Nanobody variants against a Kytococcus DUF6318 family protein

The target was a DUF6318 family protein from Kytococcus, possibly one domain of it: EGAEAFARWYIETLSYLYEHPKAGVLDKYAGEDCNTCARHVRVARESEERNERADGETYTVLGTGEPLPEEGGFHVTVGFRQNPTTVRDSDGNVVEELSEQPEYGYTFKLHHQGRWVIQKMHPNPEPYYERDGK

The starting nanobody, numbered sequentially rather than by an antibody scheme, was: EVQLVESGGGLVQPGGSLRLSCAASGSISDVEVMAWYRQAPGKGRELVAGILDDDRLKYADSVKGRFTISRDNAKNTLYLQMNSLRPEDTAVYYCAFIEIGPTRGNDGLYWGQGTLVTVSS

This is the structural model for those sequences.
């Protein structure tokens, strides 16, 4: 429920925000030193401002790994697929095309002080996790 | 664009040591993660050790105390010192550099071709 559910929710929300951009959704979960988090926050804000939207679901979560305790928090990994999508502006012009990545992941360093905060988050191209439906 | 060249693999007896090198060409200023992964026969690829952009080091539990990851920024080279090698360390070891771009998606992953490490008597 805790760390795994939050990490899954984060990836699902990021995907939703590419399709339906809205600033201010991910900001409160971003630790001050999390560069990846800051990029996600910035992209969501800029996409809303420019009215740029993906034409479908960008990420499909494939599963989560068991949280590993670490000094000050937990590490947890989420595996997901990046689906091919096209990002268009309000006039229908193509701004960006996202290619398929059949398996990718993020590993989160999480801390909980009233809410989850992502202290650090890094891409993980060969994530270890338990697939959903197992 | 980053290109990675791995070296240092080979055959070694249990208890032995090897030092893997991964030389990077091109600009690495946008690289957030430098890591070694390994893939043993019949298993998935797993993280062995990594360096994050804040110089934090991560190790798989199975290698803690035996392996040391390091880098030489002047040479754009990532190292893995492997001591006290065991037969279960036998795998192809891959170097990975991961950059985070300013746009959407998860592009910016670079892999080496891998170097085989075999630990057997």
């Amino acid at each position: 429920e805790g760390a795994e559910a939050f990490a899954r929710w984060y990836i699902e929300t990021l995907s939703y925000l590419y399709e339906h951009p809205k600033a201010g959704v991910l900001d409160k979960y971003a630790g001050e030193d999390c560069n990846t988090c800051a990029r996600h926050v910035r992209v969501a804000r800029e996409s809303e401002e420019r009215n740029e939207r993906a034409d479908g679901e960008t990420y499909t979560v494939l599963g989560t790994g068991e949280p590993l305790p670490e000094e000050g928090g937990f590490h947890v990994t989420v595996g997901f697929r990046q689906n091919p999508t096209t990002v268009r502006d309000s006039d229908g012009n193509v701004v960006e095309e996202l290619s398929e990545q059949p398996e990718y992941g993020y590993t989160f360093k999480l801390h909980h002080q009233g809410r989850w905060v992502i202290q650090k988050m890094h891409p993980n191209p060969e994530p270890y996790y338990e697939r959903d439906g197992k | 664009e980053v290109q990675l060249v791995e070296s240092g693999g080979g055959l070694v007896q249990p208890g032995g040591s090897l030092r893997l090198s991964c030389a990077a060409s091109g600009s690495i200023s946008d690289v957030e993660v430098m890591a070694w992964y390994r893939q043993a026969p019949g298993k998935g690829r797993e993280l062995v050790a990594g360096i994050l952009d804040d110089d934090r080091l991560k190790y798989a539990d199975s290698v803690k105390g035996r392996f040391t990851i390091s880098r030489d920024n002047a040479k754009n080279t990532l190292y893995l010192q492997m001591n006290s090698l065991r037969p279960e360390d036998t795998a192809v070891y891959y170097c990975a550099f991961i950059e985070i771009g300013p746009t959407r998606g998860n592009d910016g992953l670079y892999w080496g071709q891998g170097t085989l490490v075999t630990v057997s008597s």

All structures and all changes in binding described here were computed predictions, and none was checked by experiment.

The first variant carried L109→R in CDR3, and its predicted binding was reduced. Neither it nor the starting nanobody could be placed reliably on the target, so no contacts explained the difference. The starting nanobody remained the parent sequence.

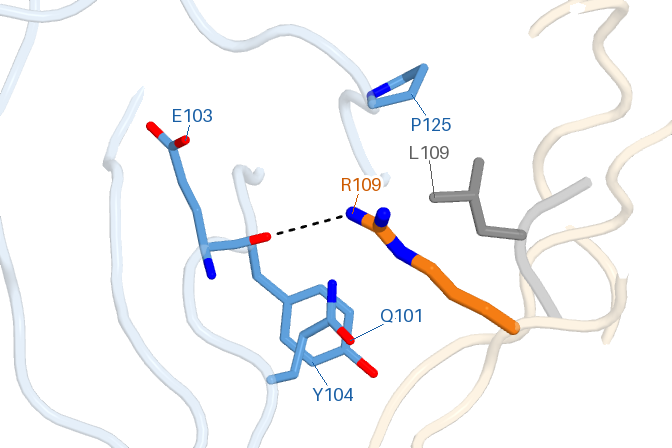
L109→R is shown with target Q101, E103, Y104 and P125, with the old side chain gray, the new one orange and the target blue. The close-ups each come from a single predicted structure, whose polar contacts are dashed; a bond that most other predictions lack is treated as absent in the text.

G101→S, also in CDR3, was predicted to boost binding. The nanobody now took up a defined position, with S101 resting against target helix residue R39 and making a backbone hydrogen bond to it. Serine is less flexible than glycine and may have steadied the loop. This variant became the parent sequence.

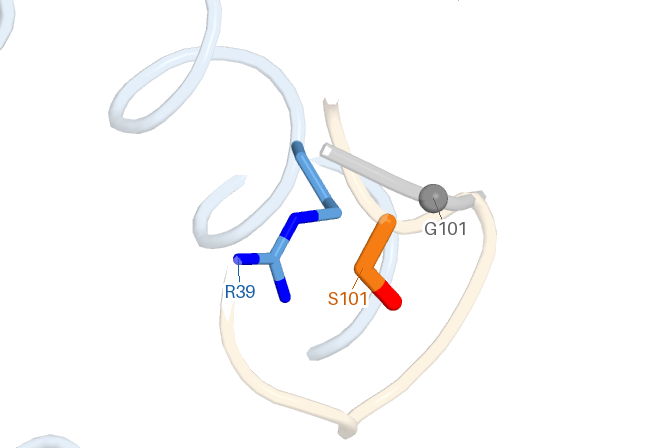
G101→S is shown with target R39.

With R56→D + K58→E + L109→I, predicted binding improved. The two CDR2 positions had lacked lasting contacts, and now D56 only grazed target K120 and E58 target H75. L109 had lain against target P125, while I109 also reached target Y104. The nanobody shifted, bringing its V33 onto target P123 and its Y37 to target N124 and P125, although its E32 lost a salt bridge to target K120 and CDR3 loosened from target R39. No single swap could be credited, and all three were carried forward.

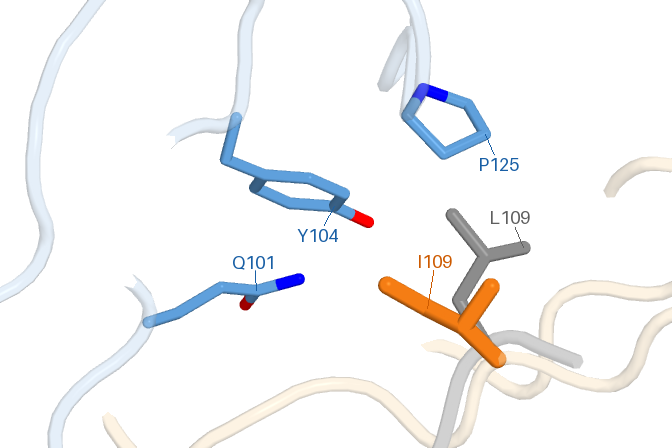
L109→I is shown with target Q101, Y104 and P125, the old binder laid onto the new pose.

The variant L52→Y + T103→K was predicted to bind better. In CDR2, Y52 sat against target H122, as leucine had. In CDR3, T103 had hydrogen-bonded to target E96, whereas K103 lay along target E96 and L98 and bonded to the backbone of E97. Binder R104 also gained a backbone hydrogen bond to target E96. A long, positive side chain plausibly suited this acidic strand, though the tyrosine may have contributed too. Both swaps joined the parent sequence.

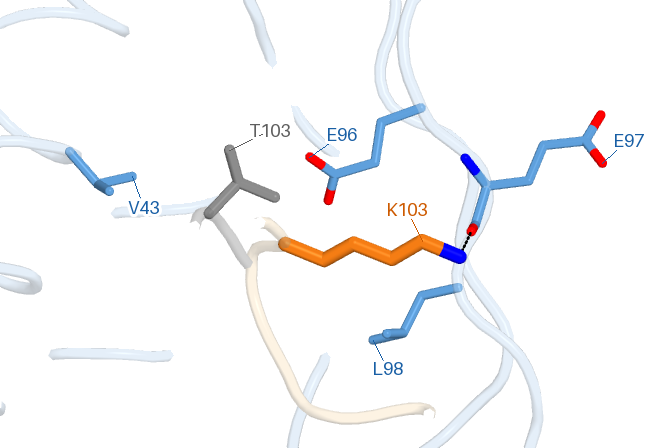
T103→K is shown with target V43, E96, E97 and L98.

I98→V + D107→L, both in CDR3, greatly reduced predicted binding. V98 kept isoleucine's contacts with target P123 and P125. D107 had hydrogen-bonded to target Q82 and the backbone of S99, which a leucine side chain cannot do; L107 instead met target Y104 and made a backbone bond to target Q101. The nanobody moved, and its Y37 lost its hydrogen bond to target N124. Neither swap was kept.

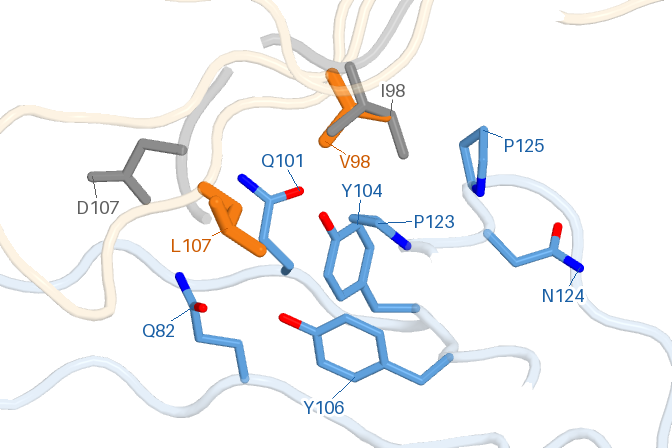
I98→V + D107→L is shown with target residues including Q82, Q101, Y104, P123 and P125.

Y52→G + D56→S + S101→G was predicted to diminish binding sharply. G52 lost the tyrosine's contact with target H122, S56 lost a faint contact with target K120, and position 101 still only brushed target R39. In the altered pose, binder E32 and V33 left target P123. Removing the ring may have taken away a support, but the swaps were not separated. The parent sequence stood.

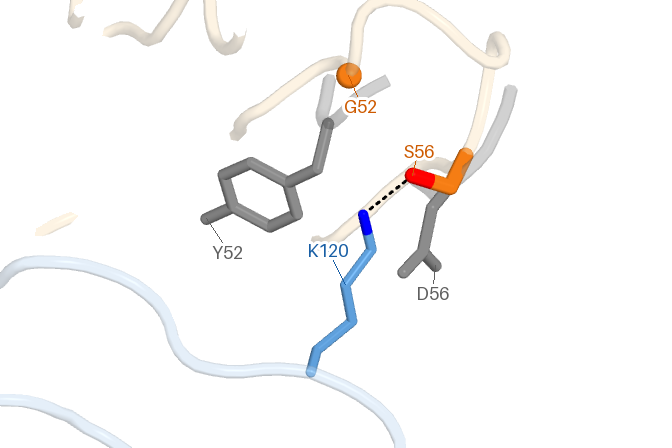
Y52→G + D56→S is shown with target K120, the old binder laid onto the new pose.

The single CDR3 swap R104→N was predicted to bind far worse. Arginine had lain against target Y18, V43, V87 and E96, hydrogen-bonded to S47, and formed salt bridges with E52 and E96. Asparagine reached only target Y18, and nearby binder D107 lost its bond to target Q82. This site appeared to need arginine's reach, its positive charge or both, and the swap was discarded.

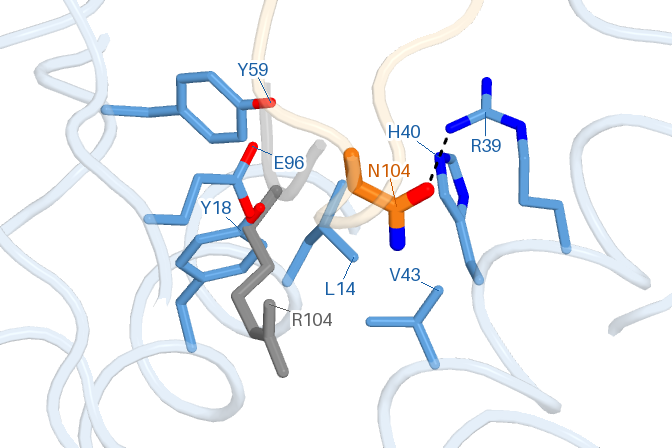
R104→N is shown with target residues including Y18, V43, Y59 and E96.

After D54→G in CDR2, predicted binding was essentially unchanged. Neither residue made a lasting contact with the target, which probably explained the tolerance. The parent sequence kept D54.

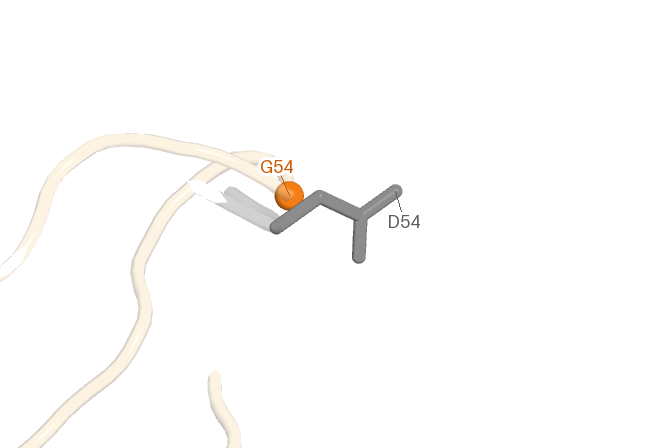
D54→G is shown, with no target residue near enough to draw.

D30→N + N106→T left predicted binding about the same. Position 30, in CDR1, had no stable contact either way. In CDR3, T106 lost asparagine's side-chain hydrogen bond to target Y104 but still lay against it and kept the backbone bonds to target Q82 and Y104, suggesting that these mattered more. Binder R104 lost its salt bridge to target E52 while K103 gained one, perhaps compensating. The swaps were not adopted.

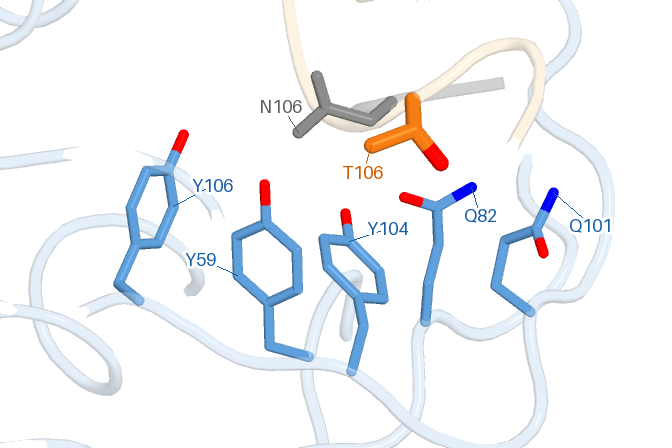
N106→T is shown with target Y59, Q82, Q101, Y104 and Y106.

For E32→P + Y52→T + D56→K, predicted binding was greatly reduced. In the parent sequence, CDR1 residue E32 had hydrogen-bonded to target T36 and touched P123, while binder Y52 met target H122 and D56 lay near target K120. The variant could not be placed reliably, so there were no new contacts to explain the result. Proline may have distorted CDR1, threonine may have been too small, or lysine may have repelled target K120. None was retained.

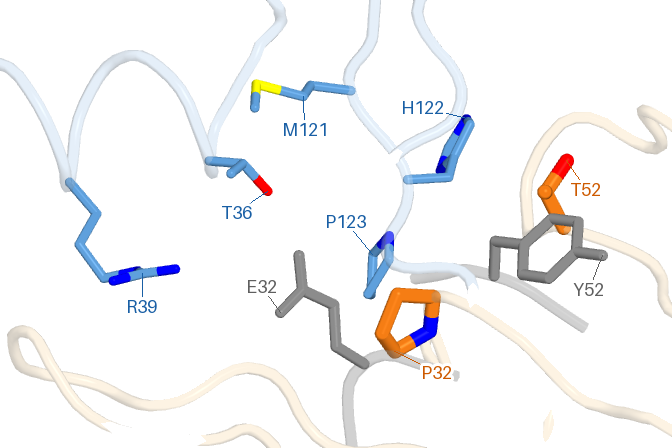
E32→P + Y52→T is shown with target T36, R39, M121, H122 and P123.

The CDR3 variant K103→H + G105→M + N106→Y was predicted to bind much worse. H103 touched target V95 and E96 but lacked lysine's bond to the E97 backbone. M105 pressed against target Y18 and Y59, which glycine had only skimmed. Y106 met target F80 and Y104 but lost the backbone bonds to Q82 and Y104. The pose changed, so the added bulk may have pushed the loop out of place. The parent sequence stayed as it was.

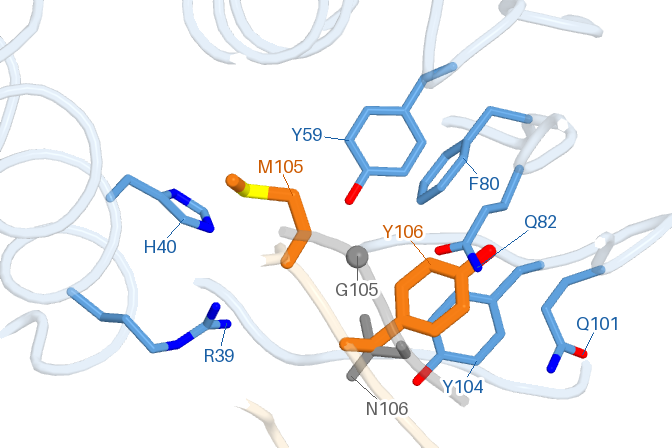
G105→M + N106→Y is shown with target residues including Y59, F80, Q82 and Y104.

D107→L alone was predicted to diminish binding greatly. The aspartate's hydrogen bonds to target Q82 and S99 gave way to glancing contacts with target E97, L98, S99 and Q101. This swap was therefore enough for a large loss without I98→V, probably because a hydrophobic side chain could not satisfy those polar partners. D107 was retained.

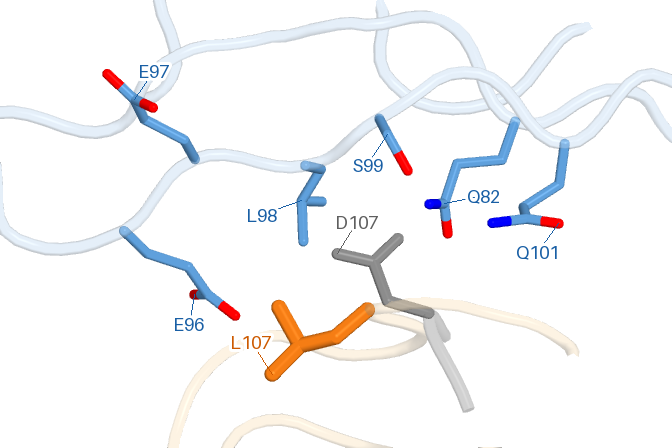
D107→L is shown with target Q82, E96, E97, L98, S99 and Q101.

With E32→S + K103→L + D107→S, predicted binding was again sharply reduced. S32 no longer reached target T36 or P123, and L103 kept only the contact with target E96. S107, although polar, merely grazed target S99 and Q101 and did not reproduce aspartate's bonds. Each position had lost hydrogen bonding, so any could have contributed, and the variant was dropped.

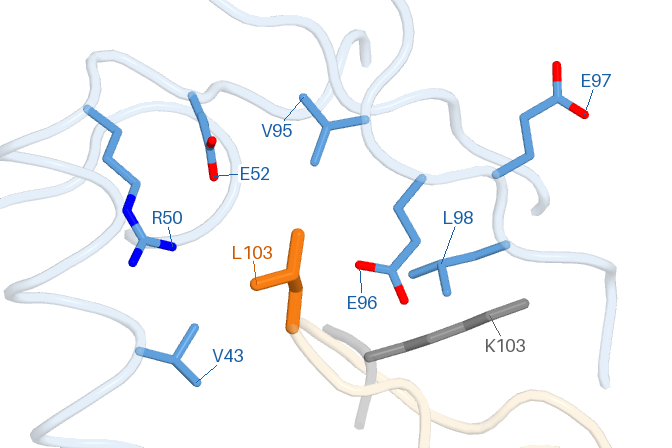
K103→L is shown with target residues including E52, E96, E97 and L98.

G108→K in CDR3 reduced predicted binding. Neither residue held a contact with the target, so the effect seemed indirect, perhaps through the loop's shape. Despite some new CDR3 contacts, binder E32 lost target T36 and P123, and framework R45 lost its salt bridge to target E126. Glycine stayed.

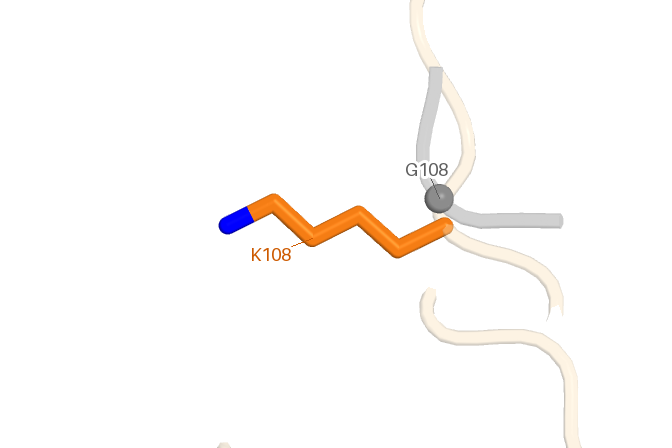
G108→K is shown, with no target residue near enough to draw.

The variant N106→P + D107→L was predicted to bind worse. P106 kept the backbone bond to target Q82 and rested on target Y104 and P123, but lost the hydrogen bonds to Y104. L107 made backbone bonds to target S99 and Q101 in place of aspartate's side-chain bonds. The loss was milder than with D107→L alone, so proline may have partly offset it, but neither swap was kept.

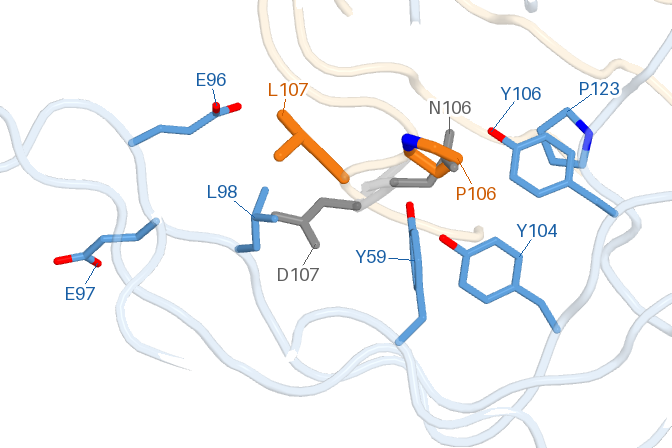
N106→P + D107→L is shown with target residues including Y59, L98, Y104 and P123.

The best design overall carried L52→Y + R56→D + K58→E + G101→S + T103→K + L109→I. It was predicted to bind far better than the starting nanobody, with a confidently modelled interface. Its sequence was: EVQLVESGGGLVQPGGSLRLSCAASGSISDVEVMAWYRQAPGKGRELVAGIYDDDDLEYADSVKGRFTISRDNAKNTLYLQMNSLRPEDTAVYYCAFIEISPKRGNDGIYWGQGTLVTVSS

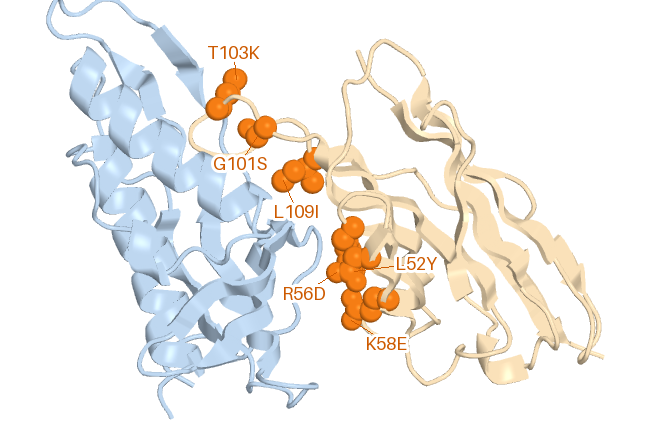
The whole final complex is shown with the target pale blue, the binder pale orange and the side chains that differ from the start as orange spheres.

Against this target, the predictions favored an interface led by CDR3. Single swaps gave the clearest support to a long, positive arginine at binder position 104, reaching target E52 and E96, and an aspartate at 107, bonding to target Q82 and S99. Lysine at 103, tyrosine at 52, isoleucine at 109 and glutamate at 32 were supported only by combined swaps, as were the acidic residues at 56 and 58. Serine was preferred to glycine at 101, and 106 accepted asparagine or threonine, both preserving the backbone bonds. Binder V33, Y37, R45, A96, I98 and W111 covered target P123 to E126, with nonpolar and aromatic side chains on the prolines and R45 pairing with the glutamate. The predictions argued against shortening R104 to asparagine, placing leucine at 107, or putting long, positive side chains at 108 or 109, and, less certainly, against shrinking Y52 or adding bulk at 105 and 106.